Q: The target is a DUF29 domain-containing protein from an unclassified Endozoicomonas.

Target sequence: MKNLYETDYYRWVEQQKEYLTNRQFDQLDIDNLIGEIDDMSSELDTLESRLTTLLLHLLKYEYQIRVLNPVLPEPYNCRDWKGTIDRTRLAINKLIKRRPHLQSEVKSLFDEAYVDGKVLAIKAMNNYVQPHQQLNEHSFPEICPWTFDQIMEEDWLP

Starting binder: MTAKEYLEEFIEKMKEMAEALGIDDGELLFALMLLAKGGYKTKETKILLKKIEKMSPKGQKFLRKKLKEMKDLLKKAKEEREKENN

A model of the two together, with the target as the first chain:
Amino acid sequence: MKNLYETDYYRWVEQQKEYLTNRQFDQLDIDNLIGEIDDMSSELDTLESRLTTLLLHLLKYEYQIRVLNPVLPEPYNCRDWKGTIDRTRLAINKLIKRRPHLQSEVKSLFDEAYVDGKVLAIKAMNNYVQPHQQLNEHSFPEICPWTFDQIMEEDWLP
Amino acid sequence: MTAKEYLEEFIEKMKEMAEALGIDDGELLFALMLLAKGGYKTKETKILLKKIEKMSPKGQKFLRKKLKEMKDLLKKAKEEREKENN
Repeated sequence: MKNLYETDYYRWVEQQKEYLTNRQFDQLDIDNLIGEIDDMSSELDTLESRLTTLLLHLLKYEYQIRVLNPVLPEPYNCRDWKGTIDRTRLAINKLIKRRPHLQSEVKSLFDEAYVDGKVLAIKAMNNYVQPHQQLNEHSFPEICPWTFDQIMEEDWLP
Repeated sequence: MTAKEYLEEFIEKMKEMAEALGIDDGELLFALMLLAKGGYKTKETKILLKKIEKMSPKGQKFLRKKLKEMKDLLKKAKEEREKENN
């Protein structure tokens, strides 16, 4: 037996709206409502996670080049991090191309991704710097120094 | 809580989200479901997306929190309904 969800989505939505308005909970299609909301939530979480990864690596790269490399006998070339940055930009671009409406949320997701990216960058860098080089919350700006458009520019590095 | 009580809370969260957006809760549900299927170019979804874009970052975070709460309430209602049927 097929329901409207599969055959006429517009009518299915109108039907769910009617059931909620009239408190006809026995008839509400809970399974498919969960699926639709979960898909939207999952896309937003994915975009935030990818922005976090991108910002994390941009922060590590910037700190490595500006602070750590000048005092190293052999500077780190950051090849693996540049690879991650490139792949993460590609993944974000593909997600937004497939789901252009996600751009409406970027303003807040970017802010949250920077907060988390900064925490992770500090933790990652502290795994291998010397004790006198330990990073803390003051090692990176409180507010992201870059815009979404800047970090998404092809080949851009801070 | 019963399945009915979880669904009443779901309606409350949907109304809170609609109020923050300045739209009717029925219009919100319709636009959200269309957007979930990738219908971002409909009249209803364009209106919703413009309103979201104009909100502050804190407002957008509030909307995302409400969406996750709505999802969790539906899942709890489903779980309670399955207990009642089993």

A: Every structure and outcome discussed here is computed, not measured.

Q: The first candidate makes the substitutions L29→F and A31→G in the binder's second helix. L29 touches the target's K17, while A31 has no steady partner. What happens?

A: Predicted binding is essentially unchanged, so the starting binder remains the reference for comparison. F29 spreads across the target's V13, Q16, K17, L20 and L33, and G31 stays uninvolved. Glycine tends to destabilize helices, which might cancel a benefit from the ring.

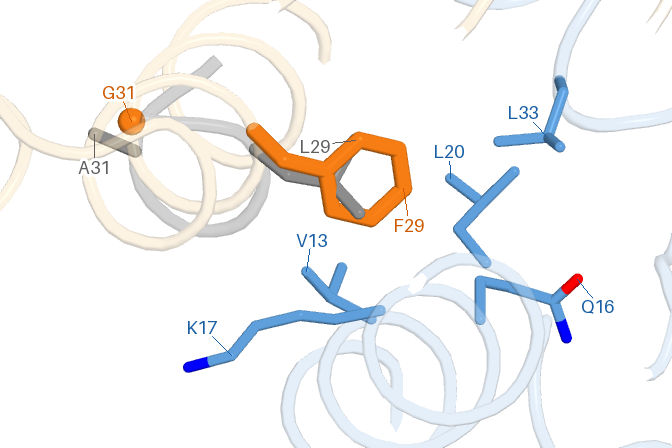
L29→F and A31→G near the target's V13, Q16, K17, L20 and L33, with old side chains gray, new ones orange and target residues blue. Here and below, any dashes link polar atoms that lie close in one sampled model; the discussion ignores those that don't recur across predictions.

Q: What about I11→K with K54→R? I11, in the first helix, rests against the target's L20, R23 and F25; K54, in the third, only grazes its K107.

A: The modelled interface holds level, and the reference stays. K11 gives up the target's F25 but hydrogen-bonds to the backbone of L20, perhaps an even trade. R54 remains peripheral.

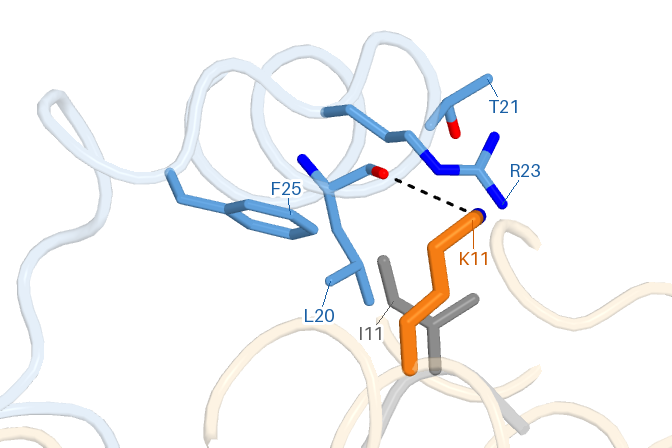
I11→K beside the target's L20, T21, R23 and F25.

Q: Suppose L29→F comes with F30→A and A36→Q, all in the second helix. On the target, L29 meets K17, F30 covers Y10, V13 and E14, and A36 touches E36 and M40.

A: The modelled interface improves, and this candidate becomes the reference. F29 again spans the target's surface from V13 to L33, A30 hardly reaches the target, and Q36 lies against its E36 and M40. The ring may work better with a smaller neighbor, or glutamine may fill space that alanine leaves open, but no substitution is isolated.

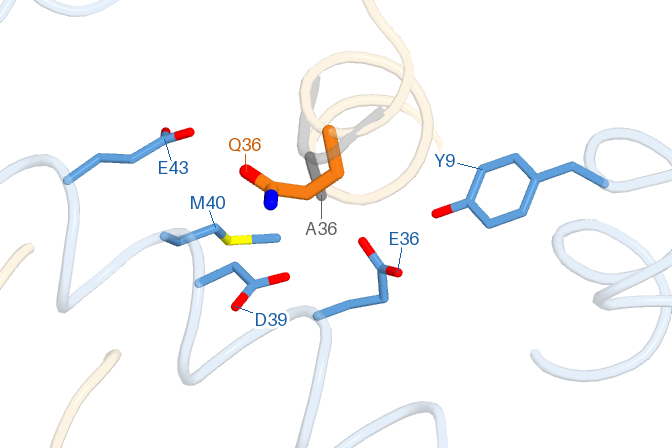
A36→Q among the target's Y9, E36, D39, M40 and E43.

Q: Next come L32→K and Q60→K. L32 sits against the target's M40, and Q60, in the fourth helix, hydrogen-bonds to the target's S104 backbone and to S108.

A: This pair is predicted to weaken binding and is dropped. K32 still reaches the target's M40, but puts a charge beside a nonpolar side chain. K60 touches S108 without the hydrogen bonds, which may need glutamine's ability to both donate and accept. Either change could be responsible.

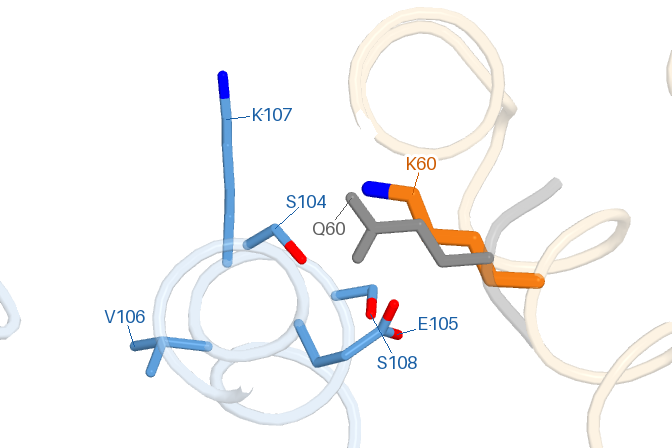
Q60→K beside the target's stretch from S104 to S108.

Q: How do E8→W, K61→R and L67→F fare? E8 forms a salt bridge with the target's R23 and touches F25. In the binder's fourth helix, K61 contacts the target's E112, and L67 its M40.

A: The modelled interface deteriorates, so the reference stands. W8 keeps both neighbors but cannot form the salt bridge, R61 gains one with the target's E112, and F67 reaches its I37 as well as M40. The rings may fit awkwardly, though the contacts offer no clear explanation.

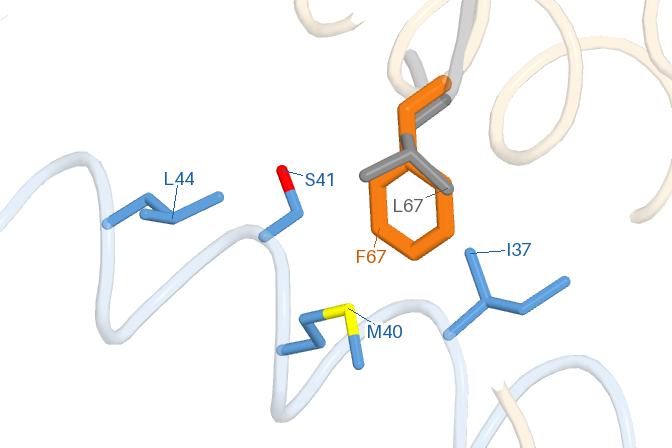
L67→F near the target's I37, M40, S41 and L44.

Q: And F10→L with L49→M? F10 leans on the target's L20 and I37; L49, in the third helix, touches its H101 and makes a backbone hydrogen bond to S104.

A: Predicted binding hardly moves, and neither is kept. L10 only brushes the target's L20, while M49 preserves leucine's contacts. The full reach of the ring at position 10 seems dispensable here.

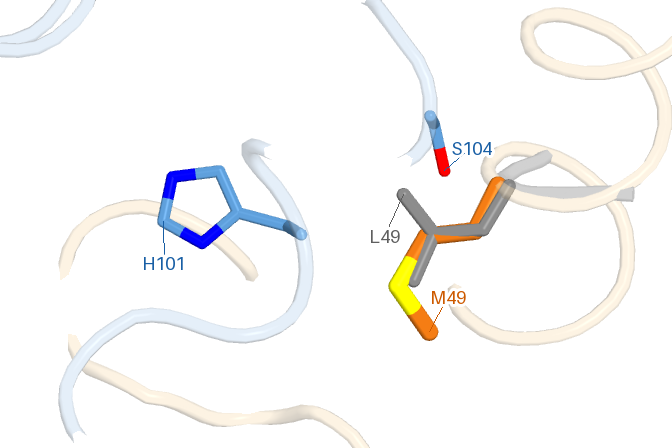
L49→M beside the target's H101 and S104.

Q: Another candidate combines E8→G, L34→K and I52→A. On the target, E8 pairs with R23, L34 touches Y10, and I52 lies against S104 and E105.

A: The prediction is about even with the reference, which stays. G8 and A52 largely let go of the target, but K34 touches its Y10 and V13 and forms a salt bridge with E14. The binder's E12 also takes over the pairing with R23, so the gains may offset the losses.

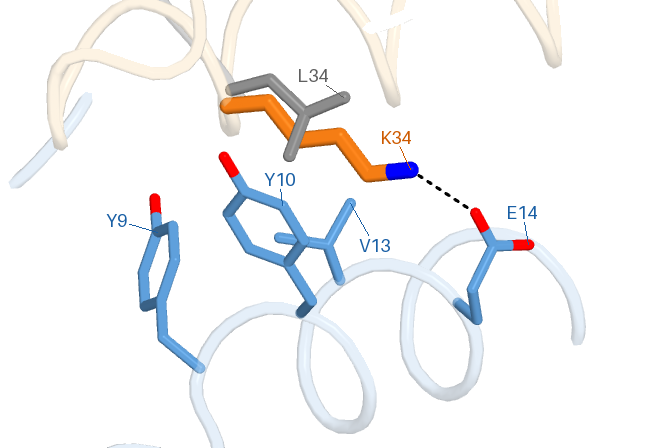
L34→K near the target's Y9, Y10, V13 and E14.

Q: What follows from L7→F, E8→L and F29→L? L7 contacts the target's F25 and I30, E8 its R23 and F25, and F29 its V13, Q16, K17, L20 and L33.

A: The modelled interface deteriorates sharply, and all are discarded. F7 leaves the target's F25 for I30, L33 and I34, L8 loses the salt bridge, and L29 trades V13 and K17 for I37. The binder's K4, F10 and I11 also lose contacts, suggesting that the first helix is pushed out of place, though no single cause can be assigned.

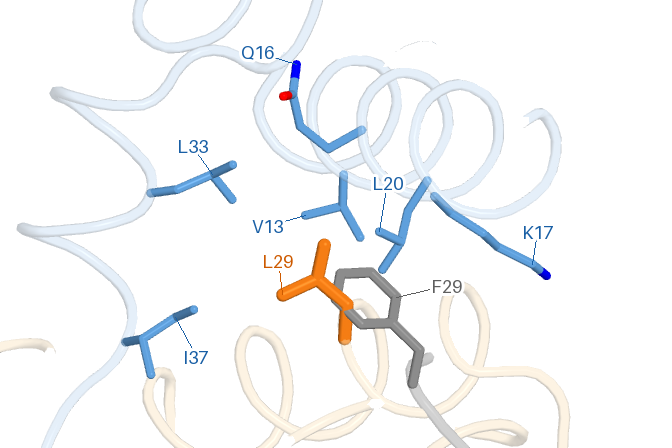
F29→L among the target's V13, Q16, K17, L20, L33 and I37.

Q: Now take E53→N, K54→Y and P57→L, around the turn into the fourth helix. E53 touches the target's S104 and makes a backbone hydrogen bond to K107, K54 skims K107, and P57 rests on K107 and S108.

A: Together they are predicted to weaken binding, so the reference holds. N53 keeps only the backbone bond, Y54 finds no steady partner, and L57 loses the target's S108. The binder's Q60 also loses its bond to S104. Replacing the rigid proline may loosen this corner.

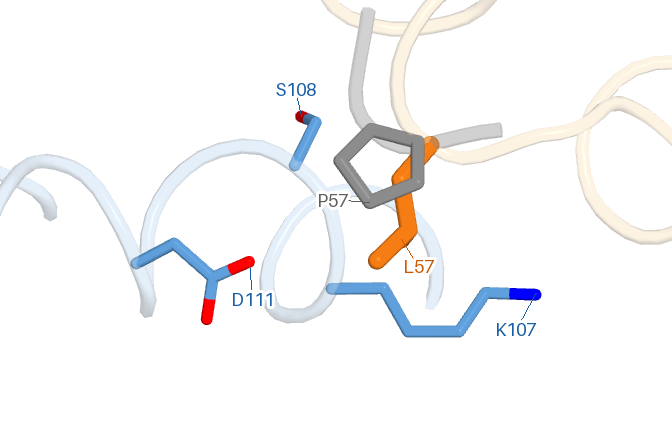
P57→L near the target's K107, S108 and D111.

Q: What of L35→Y and R81→N? L35 touches the target's H101. R81, late in the fourth helix, hydrogen-bonds to the backbone of the target's F25 and touches I30.

A: Predicted binding weakens, and the pair is set aside. Y35 adds contact with the target's M40 and hydrogen bonds to its E43 and H101, but the shorter N81 loses the backbone bond. That loss may outweigh the gains, or tyrosine may crowd its site.

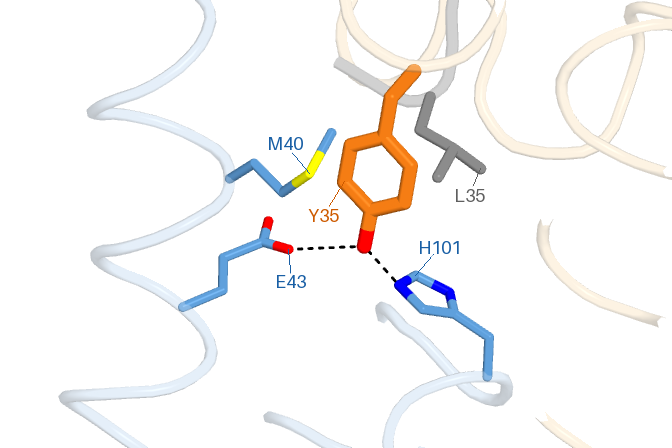
L35→Y beside the target's M40, E43 and H101.

Q: Consider K4→I, L32→M and K37→Y. K4 touches the target's F25, L32 its M40, and K37 lies against its Y9 while forming a salt bridge with E36.

A: The modelled interface is no better or worse, leaving the reference in place. I4 and M32 keep the same partners. Y37 swaps the salt bridge for contact with the target's Y10 alongside Y9, so aromatic packing may substitute for the charge pair.

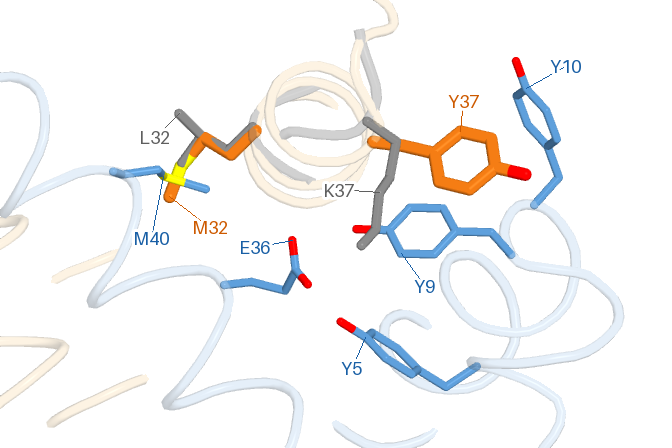
K37→Y and L32→M near the target's Y5, Y9, Y10, E36 and M40.

Q: How about L49→Q and K71→R? L49 meets the target's H101 and S104, and K71, in the fourth helix, forms a salt bridge with its D38.

A: Little changes in the prediction, and neither carries forward. Q49 keeps the target's H101 but loses the backbone bond to S104. R71 retains the salt bridge and also touches I37, suggesting that either positive side chain suits this acidic spot.

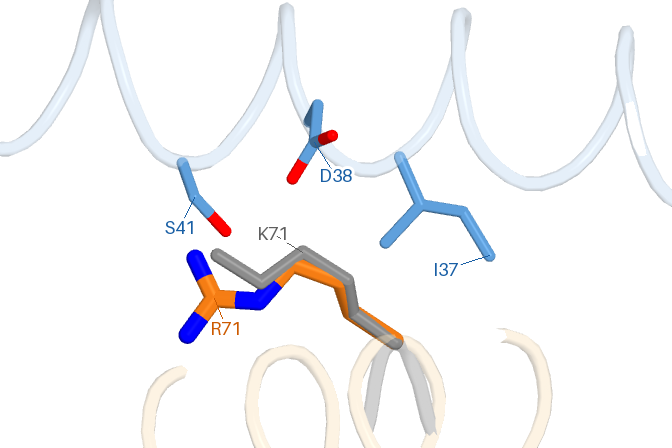
K71→R beside the target's I37, D38 and S41.

Q: Then there are L35→G, L67→M and A77→R. L35 contacts the target's H101, L67 its M40, and A77, in the fourth helix, just brushes its I30.

A: The modelled interface deteriorates drastically, and the reference is kept. The candidate has no reliable predicted placement, so its contacts cannot be read. Glycine may unsettle the second helix, or arginine may be too large beside the target's I30; both are conjecture.

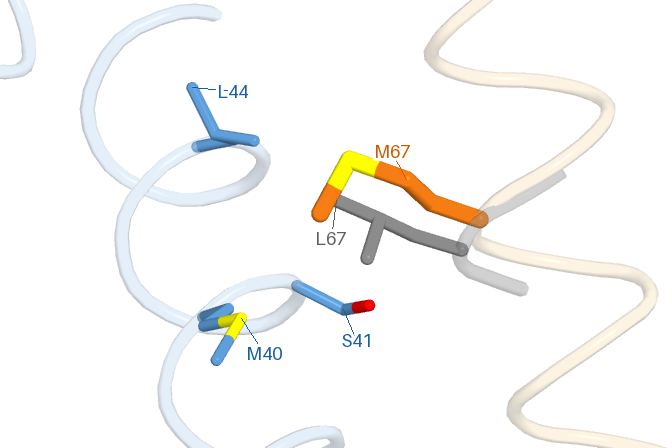
L67→M, overlaid on the reference's pose, near the target's M40, S41 and L44.

Q: What happens with L7→R, A77→Y and K78→N? L7 sits against the target's F25 and I30, A77 is close to I30, and K78 touches I34 and forms a salt bridge with D31.

A: Binding is predicted to be far weaker, again without a trustworthy arrangement, and nothing is kept. Plausibly, R7 brings charge into a nonpolar patch, Y77 crowds it, or N78 forfeits the salt bridge. Both candidates that enlarge A77 fare very poorly, but each carries other changes.

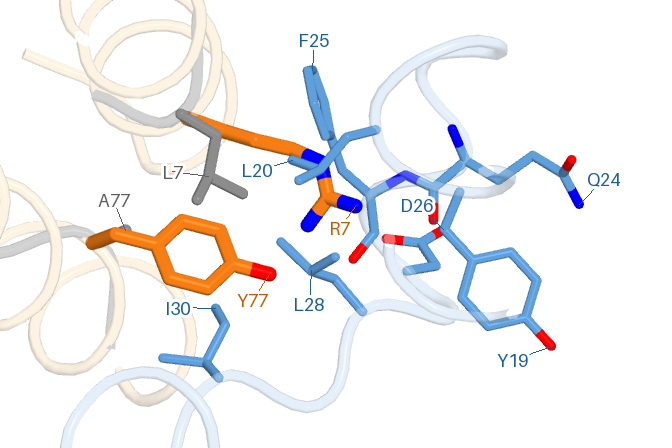
L7→R and A77→Y, overlaid on the reference's pose, near the target's L20, F25, L28 and I30.

Q: And K4→E with M33→L? K4 touches the target's F25, while M33 lies among its W12, V13, E36 and M40 and makes a backbone hydrogen bond to Y9.

A: The modelled interface is roughly unchanged, so the reference remains. E4 still touches the target's F25, suggesting that charge matters little there. The new leucine keeps the backbone bond and exchanges the target's M40 for its L33, apparently a comparable nonpolar fit.

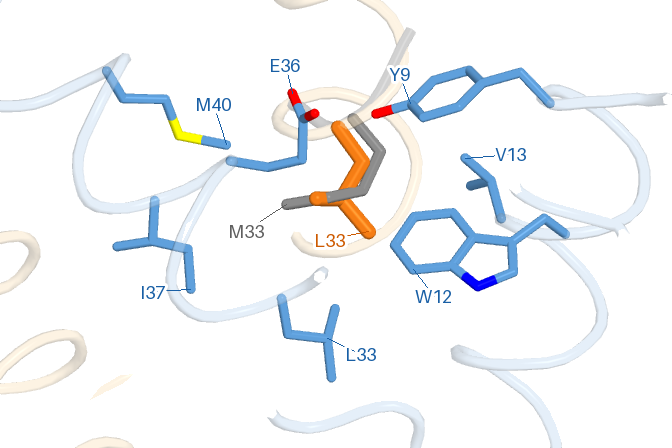
M33→L among the target's Y9, W12, V13, L33, E36, I37 and M40.

Q: What do L34→F and I52→K do? L34 touches the target's Y10, and I52 lies against its S104 and E105.

A: They are predicted to strengthen binding, and this candidate becomes the reference. F34 covers the target's Y10 and V13, and K52 forms a salt bridge with its E105. Nearby, the binder's Q36 gains a hydrogen bond to the target's E36, and L35 a backbone bond to R99. A broader nonpolar face and a matched charge are both plausible reasons, but their shares cannot be separated.

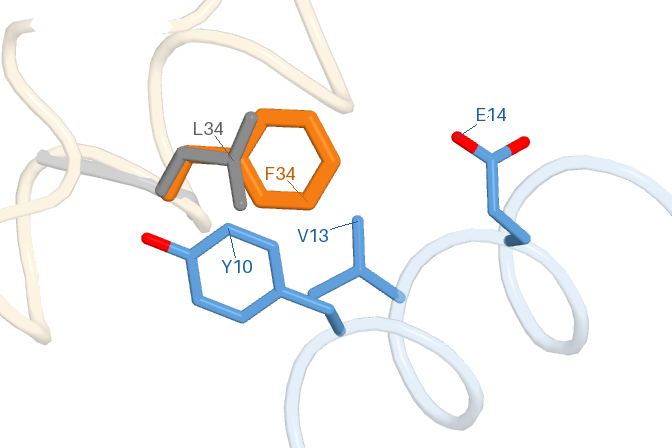
L34→F beside the target's Y10, V13 and E14.

Q: Which design is best overall?

A: That last candidate, carrying L29→F, F30→A, L34→F, A36→Q and I52→K. Its modelled interface is confidently placed and far better than the starting one.

Final binder: MTAKEYLEEFIEKMKEMAEALGIDDGELFAALMFLQKGGYKTKETKILLKKKEKMSPKGQKFLRKKLKEMKDLLKKAKEEREKENN

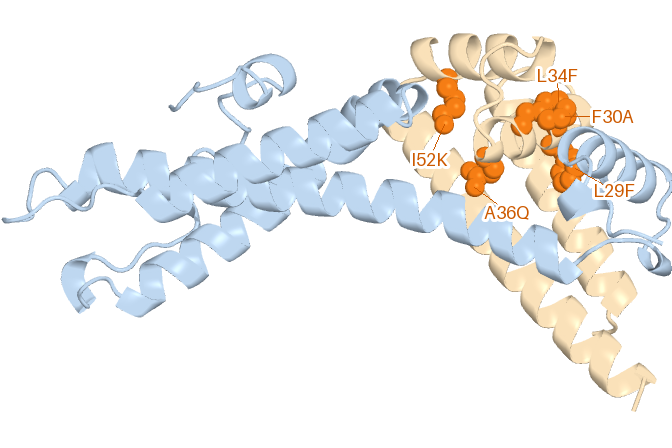
The whole final complex, with the target pale blue, the binder pale orange and side chains that differ from the start as orange spheres.

Q: What does this target want from a binder?

A: The predictions favor a nonpolar center with matched polar groups around it, though every substitution is judged in combination. The binder's F29, M33 and F34, with a small A30, cover the target's surface around Y10, V13, L20 and L33. Its L7 meets the target's F25 and I30, and L32 and L67 meet M40, where leucine-sized nonpolar side chains appear suitable.

Positive side chains at binder positions 52, 64, 71 and 78 complement the target's E105, D38 and D31. The binder's Q36 hydrogen-bonds to the target's E36, Q60 to S104 and S108, and R81 to the F25 backbone. Binder positions 4 and 49 seem tolerant.

The predictions disfavor combinations that put bulk or charge at binder position 7, enlarge A77, place a ring at 67, bring charge to 32, or replace L35, P57, Q60 or R81. Extra contacts alone do not ensure stronger predicted binding.